Engineer: The target is the phage tail assembly protein from Mailhella: MNDVTPVTVTLNYPVQFGDELVTELKFTRRVRFSDMVDASAGALSMGDMARIIGRLTGQDRQVIMRLEGDDIARVMEAATPFLGSGRTTGE

The starting nanobody, numbered sequentially along its chain, is: QVQLQESGGGLVQAGGSLRLSCTASGRTSSITTVGWFRQAPGKDREFVAAIYLRLNTPDNAGSVKGRFTISRDNAKNTVYLQMNSLKPEDTAVYYCAALVRTGSSVFDLEAYWGQGTQVTVSS

Predicted structure:
Amino acid sequence: MNDVTPVTVTLNYPVQFGDELVTELKFTRRVRFSDMVDASAGALSMGDMARIIGRLTGQDRQVIMRLEGDDIARVMEAATPFLGSGRTTGE
Amino acid sequence: QVQLQESGGGLVQAGGSLRLSCTASGRTSSITTVGWFRQAPGKDREFVAAIYLRLNTPDNAGSVKGRFTISRDNAKNTVYLQMNSLKPEDTAVYYCAALVRTGSSVFDLEAYWGQGTQVTVSS
Repeated sequence: MNDVTPVTVTLNYPVQFGDELVTELKFTRRVRFSDMVDASAGALSMGDMARIIGRLTGQDRQVIMRLEGDDIARVMEAATPFLGSGRTTGE
Repeated sequence: QVQLQESGGGLVQAGGSLRLSCTASGRTSSITTVGWFRQAPGKDREFVAAIYLRLNTPDNAGSVKGRFTISRDNAKNTVYLQMNSLKPEDTAVYYCAALVRTGSSVFDLEAYWGQGTQVTVSS
């Protein structure tokens, strides 16, 4: 149905997680309702977004929580088309 | 600003059926998706089923595919989960949840949760 082109974000500030140095995040699928399994009530928190983005990129949420500098904004912007019903008019 | 009320839980024998209801009130026109999660004692909460309201499209977890059916009644702002062929492992608290988009920003996404309803399937 809708084709969402995969997006890779190369990190300006790679994140060390355990023995892995994470240098990029790759989005390959749209968000699903199931990705919201542990979301807080109300507006989604930064923790909620980290868990969701982690699921979309196959990374631990701590990698997302440890993004630095402009990588935070770059990753959030790249995530936009993969957050599902983010239409240009709102949904 | 959205309230969700579950009903229909209870005790049922294995092989039996139950229908859960989730009725939405408040600012319901902004709801885009309604669905169900469940949590058994000592386990993480897991996705059960969801329905996208605009396209009336259901989505079911693999573990309940073929046994559970999600549907809605537009006139009553109510979503139903029909649970057939129930097994003891379906025993859990079932939570209704709704996704709401409150604005034109891609990040104007909110979640709302019901209080939960207990389903107990006896062997």

Analyst: All structures here are model-generated, and their effects on binding are predicted rather than measured.

Engineer: The first trial makes binder swaps R101→P, S104→G and A111→E in CDR3. R101 grazes target L83 and S85, S104 has no steady contact, and A111 shares a backbone hydrogen bond with target G42. Would this make a poorer binder?

Analyst: Yes, a poorer one, by prediction. No reliable pose emerges to explain it, and the swaps can't be separated.

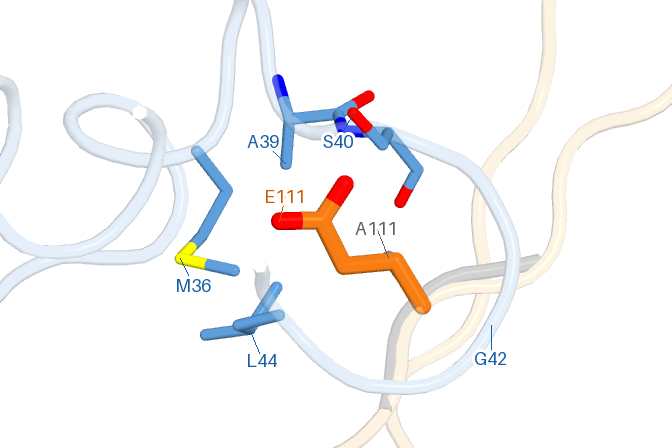
A111→E, overlaid on the earlier pose near target M36, A39 and G42, with the old side chain gray, the new one orange and target residues blue. Throughout, dashed lines are the polar contacts of just the one model drawn; some don't hold up in repeat predictions, and the text doesn't count them.

Engineer: Binder E110, in CDR3, rests against target G42 and A43. Does E110→Y outperform the starting design?

Analyst: Yes, it is predicted to, and it carries forward. Tyrosine meets the same residues, while binder F107 loses contact with target M49. An uncharged side chain may suit this small, nonpolar stretch better than glutamate.

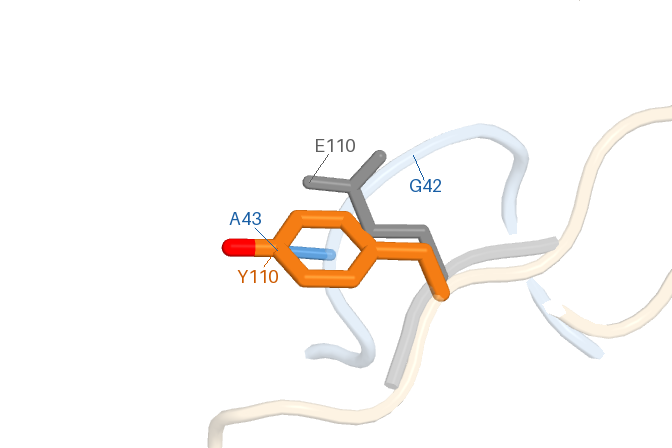
E110→Y beside target G42 and A43.

Engineer: Binder F107 brushes target M46, and A111 bonds to target G42. Do F107→M and A111→G raise, lower or preserve binding?

Analyst: They lower predicted binding, with no dependable pose. Glycine may loosen the backbone that pairs with the target, though methionine could also contribute.

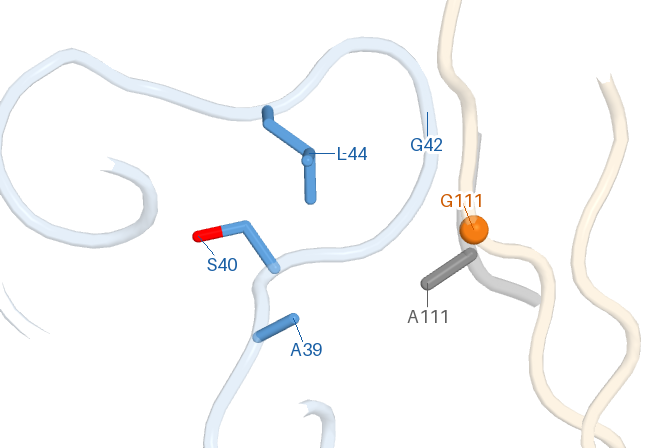
A111→G near target A39, G42 and L44.

Engineer: Assume G35→S, A97→S and L109→P in the binder. G35 grazes target F33, A97 presses against it, and L109 meets target L44 through packing and a backbone hydrogen bond. Is binding predicted to drop?

Analyst: Yes, sharply, and the pose is uncertain. Proline lacks a backbone NH and could disrupt the pairing with target L44, while the serines add polarity beside a hydrophobic ring.

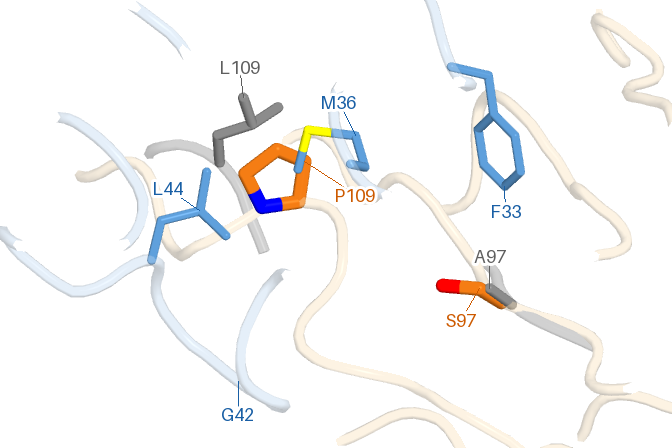
L109→P and A97→S, overlaid on the earlier pose near target F33 and L44.

Engineer: Binder L109, Y110 and A111 line the target loop from G42 to L44. Should I expect L109→R, Y110→Q and A111→E to leave binding intact or change it?

Analyst: Expect a change, much for the worse. Without a trustworthy pose, contacts can't show which swap is responsible.

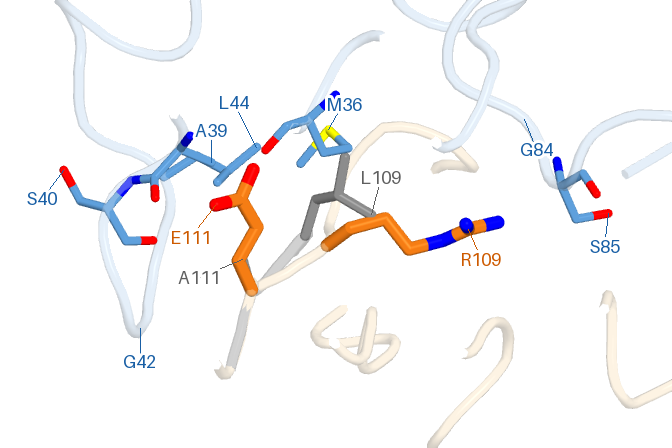
A111→E and L109→R, overlaid on the earlier pose near target M36, G42 and L44.

Engineer: Are G35→N and A111→N likely to hurt the interaction? Binder G35 just reaches target F33, and A111 bonds to target G42.

Analyst: Yes, they are predicted to hurt it badly. No clear pose results, but both plausibly put polar amides in nonpolar surroundings.

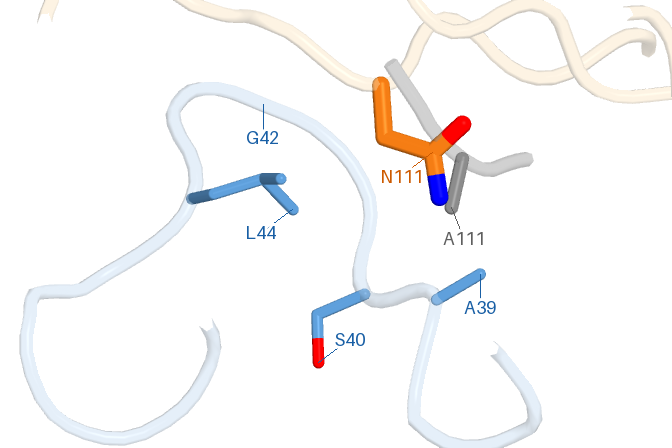
A111→N near target A39, G42 and L44.

Engineer: Suppose A97→K and Y110→R were present. Binder A97 sits against target F33, and Y110 against target G42 and A43. Would the binder be poorer?

Analyst: Yes, far poorer in the prediction, with no settled pose. A long, charged lysine probably fits badly against target F33, though its effect isn't isolated.

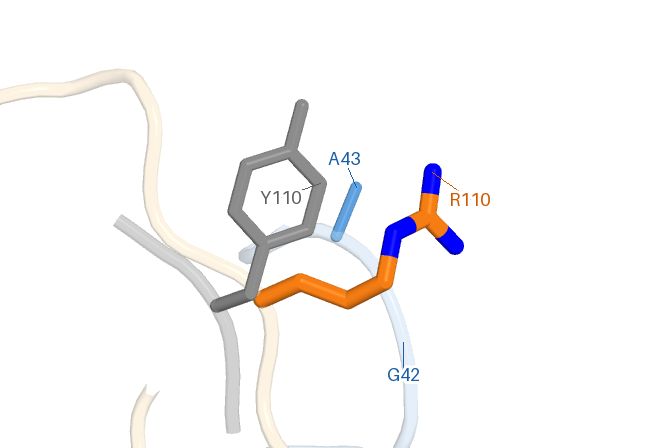
Y110→R beside target G42 and A43.

Engineer: Binder G35 and A97 adjoin target F33, and F107 skims target M46. Does a variant with G35→R, A97→S and F107→N outperform the best design so far?

Analyst: No, it is predicted to underperform by a wide margin and can't be placed reliably. Crowding or added polarity around target F33 is a possible cause.

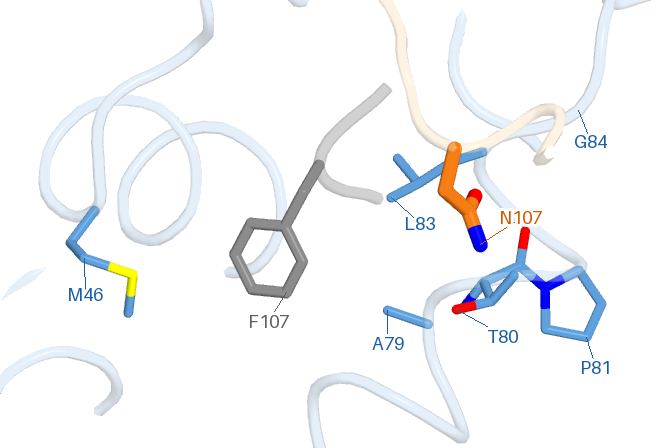
F107→N, overlaid on the earlier pose near target M46, T80 and L83.

Engineer: Binder D59, in CDR2, has no stable contact, while A97 touches target F33. Do D59→Y and A97→W raise, lower or preserve binding?

Analyst: They greatly lower predicted binding and leave the pose unresolved. Tryptophan may be too large for alanine's space, though D59→Y could share the blame.

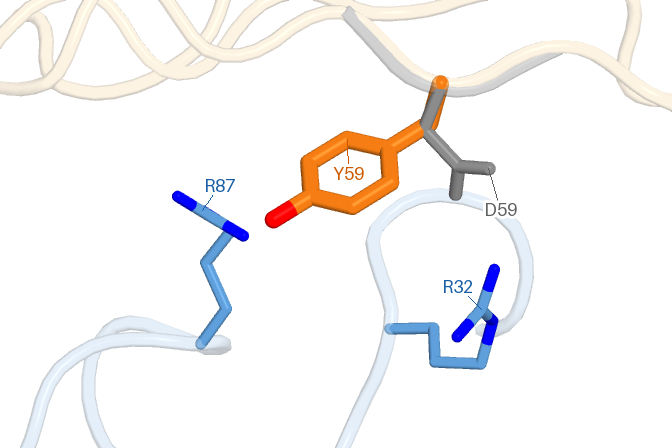
D59→Y, overlaid on the earlier pose near target R32 and R87.

Engineer: Assume Y52→R and R101→P. Binder Y52, in CDR2, grazes target R32 and F33, and R101 now hydrogen-bonds to the backbone of target L83. Is binding predicted to drop?

Analyst: Yes, steeply, with no convincing pose. Proline can't supply that hydrogen bond, and the new arginine may repel target R32.

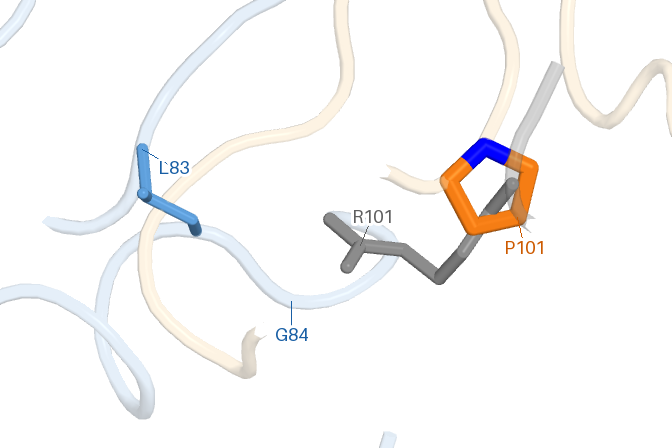
R101→P, overlaid on the earlier pose near target L83 and G84.

Engineer: Should I expect just Y110→Q and A111→E to leave binding intact? Binder Y110 covers target G42 and A43, and A111 pairs with that glycine's backbone.

Analyst: No, expect a large change for the worse. The pose is again uncertain. Every variant carrying A111→E has fared worse, suggesting that charge is unwelcome near target M36 and A39.

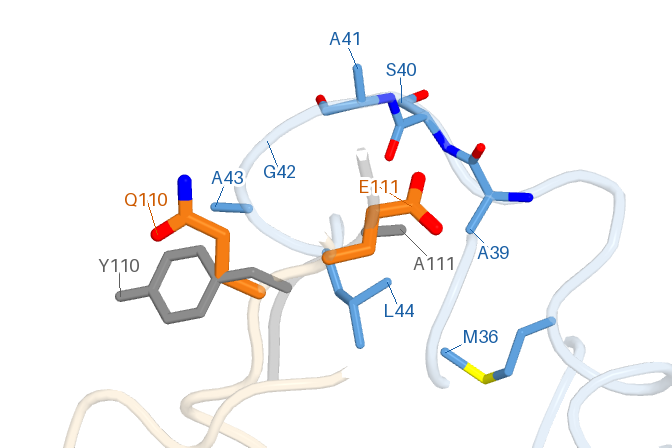
A111→E and Y110→Q near target M36, A39, G42 and A43.

Engineer: Are V34→A, Y110→Q and A111→F likely to hurt? Binder V34, in CDR1, brushes target F33, and the other two hold the same G42–A43 stretch of the target.

Analyst: No, they are predicted to help, and all three carry forward. Binder A34 and Q110 keep their predecessors' contacts, and Y112 gains one with target G42. Binder F111 retains the backbone bond and adds packing against target F33, M36 and A39. Filling that hydrophobic patch probably drives the gain, although no swap is isolated. Glutamine now looks the less likely culprit in the previous trial.

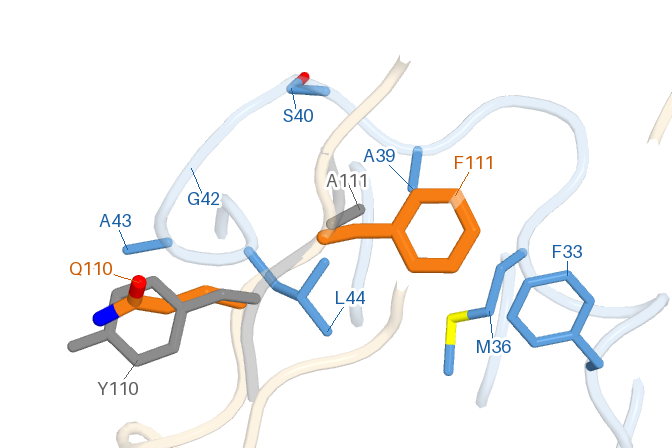
A111→F and Y110→Q near target F33, M36, A39 and G42.

Engineer: Suppose Y52→F, T102→Y and S104→G were present. Binder Y52 now hydrogen-bonds to the backbone of target F33 and lies against target T89 and G90. Binder T102 has no steady partner, and S104 grazes target T80. Would binding be poorer?

Analyst: Yes, predicted binding is poorer. Binder F52 only skims target S85, Y102 stays free, and G104 still grazes target T80. Losing the tyrosine hydroxyl's bond may outweigh the contacts that binder F37 and L99 gain with target M36.

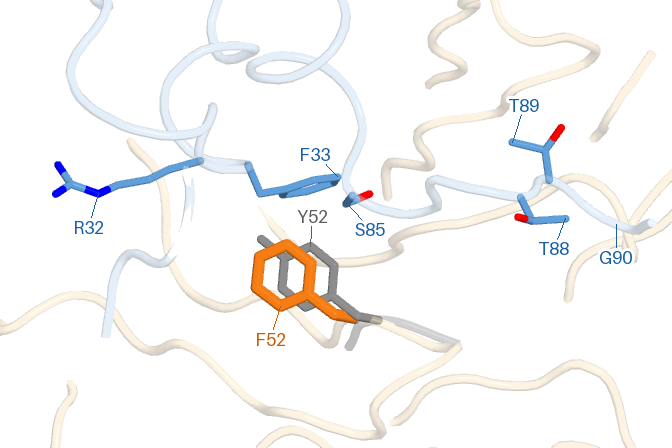
Y52→F near target F33, S85, T89 and G90.

Engineer: In CDR3, binder L99 leans on target F33, and R101 bonds to the backbone of target L83. Does L99→Y with R101→Q outperform the best design so far?

Analyst: Yes, it outperforms in the prediction, and both swaps are kept. Binder Y99 contacts target F33 and M36 and takes over the bond to L83, while binder Q101 bonds to the backbone of target S85. Tyrosine seems to suit a spot offering both hydrophobic surface and an exposed backbone, though either swap may contribute.

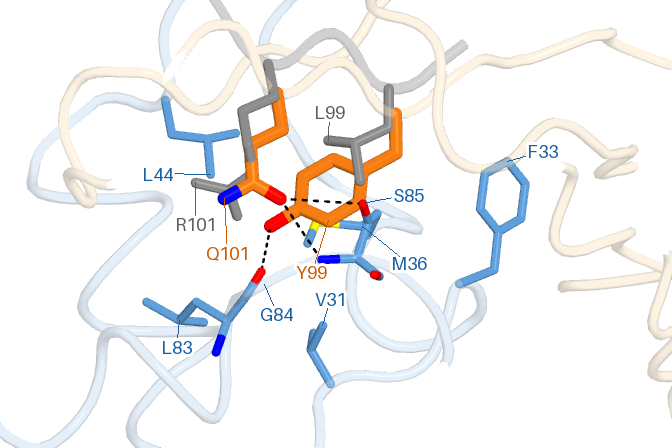
L99→Y and R101→Q near target F33, M36, L83 and S85.

Engineer: Do Y99→R and S104→V raise, lower or preserve binding? Binder Y99 bridges target F33, M36 and L83, and S104 brushes target T80.

Analyst: They roughly preserve predicted binding and aren't kept. Binder R99 holds target F33 and the L83 bond but loses M36, and V104 still brushes target T80. Binder Q101 loses its bond, and L109 loses its bond to target L44 and packing with L83. Arginine's long stem and polar tip may partly stand in for tyrosine, but the contacts don't explain why the losses cost so little.

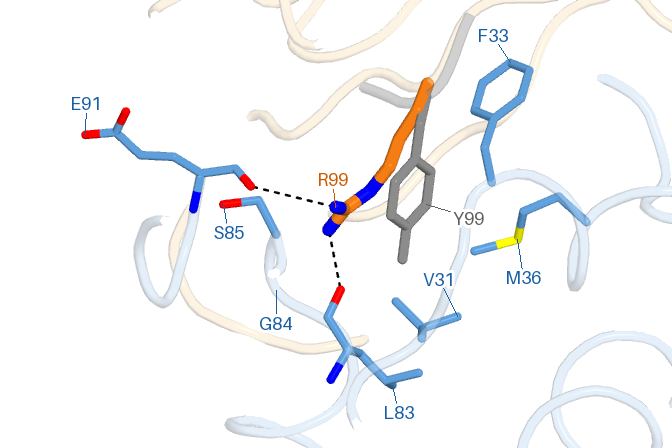
Y99→R near target F33, M36 and L83.

Engineer: Assume T33→F, A98→I and Q110→N. Binder T33, in CDR1, rests on target F33, A98 grazes it, and Q110 meets target G42 and A43. Is binding predicted to drop?

Analyst: Yes, by a lot. Those contacts persist, the new phenylalanine also reaches target V31, and binder N110 bonds to the backbone of target A43, while binder Y112 loses target G42. That hardly explains the size of the fall. Extra bulk at binder positions 33 and 98 might strain the fit.

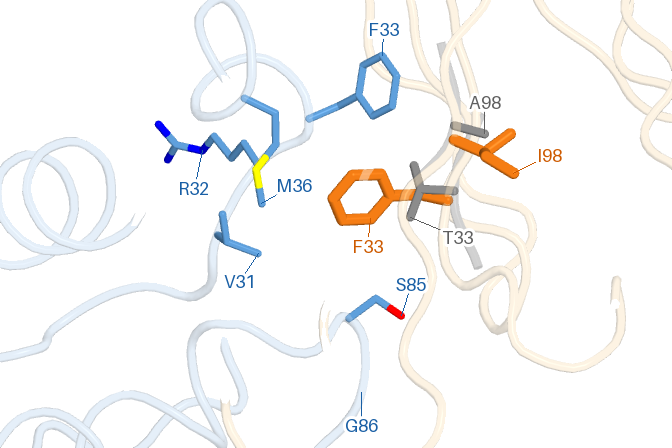
Binder T33→F and A98→I near target V31, F33 and M36.

Engineer: Binder F111 nestles against target F33, M36 and A39 and bonds to G42, which binder Y112 also touches. Should I expect F111→H and Y112→F to leave binding intact or change it?

Analyst: Expect it to change, greatly for the worse. Binder H111 loses target F33 but keeps the rest, and F112 still touches target G42. The smaller, more polar histidine probably fills the hydrophobic patch poorly, though the hydroxyl lost at binder position 112 could matter too.

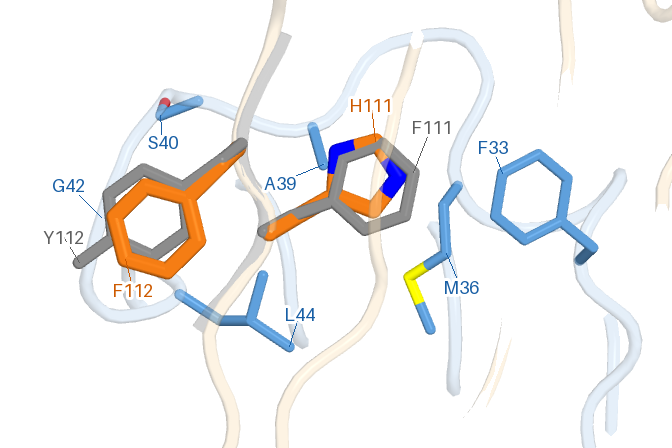
F111→H and Y112→F near target F33, M36, A39 and G42.

Engineer: Binder L109 lies against target L44 and L83 and pairs with the backbone of L44. Is L109→R alone likely to hurt?

Analyst: No, predicted binding stays about the same, and leucine remains. Arginine keeps those contacts and adds a bond to the backbone of target L83, while binder Q101 loses its bond to target S85. Arginine's stem apparently substitutes for leucine, and the exchanged bonds may offset each other.

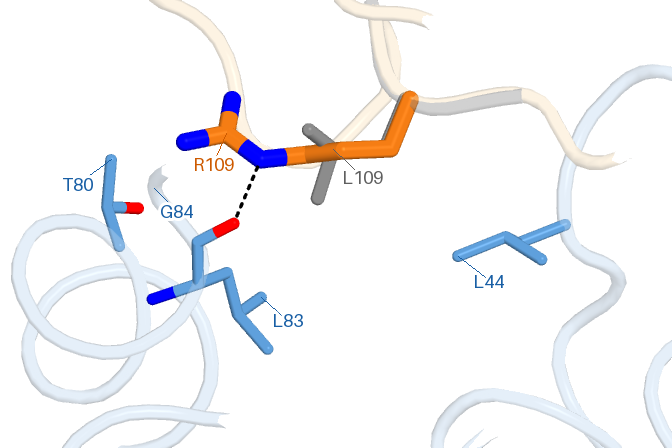
L109→R near target L44 and L83.

Engineer: Which design is best overall?

Analyst: The one carrying V34→A, L99→Y, R101→Q, E110→Q and A111→F. It is predicted to bind far better than the start, with moderate confidence in its interface: QVQLQESGGGLVQAGGSLRLSCTASGRTSSITTAGWFRQAPGKDREFVAAIYLRLNTPDNAGSVKGRFTISRDNAKNTVYLQMNSLKPEDTAVYYCAAYVQTGSSVFDLQFYWGQGTQVTVSS

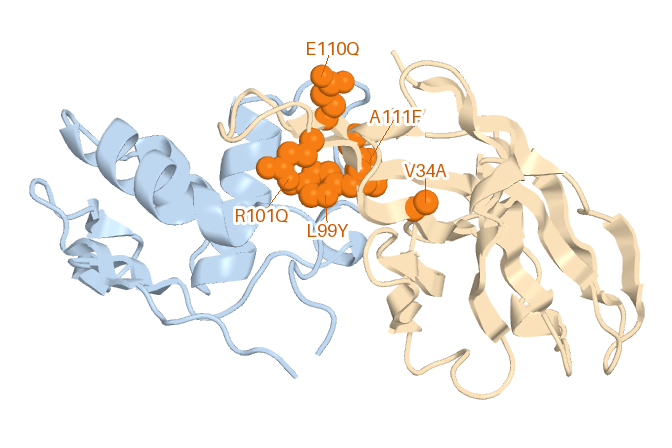
The final complex, with the target pale blue, the binder pale orange and side chains that differ from the start as orange spheres.

Engineer: What does this target want from a binder?

Analyst: The predictions favor hydrophobic cover over target F33, M36 and A39, with phenylalanine at binder position 111 and, at 99, a side chain such as tyrosine that both packs and donates a hydrogen bond. Binder framework residues F37, R45, F47 and W113 extend the cover across target S34, V37 and A41.

They also favor backbone pairing from binder positions 109 and 111 to target L44 and G42. In the binder, 109 accepts leucine or arginine, 110 accepts tyrosine or glutamine, and 101 suits a hydrogen-bond donor.

The cautions come from combined swaps, so they are tentative. Keep binder G35 and A97 small and retain Y52. Avoid proline at 101 or 109, extra bulk at 33 and 98, and glycine, polar or charged residues at 111.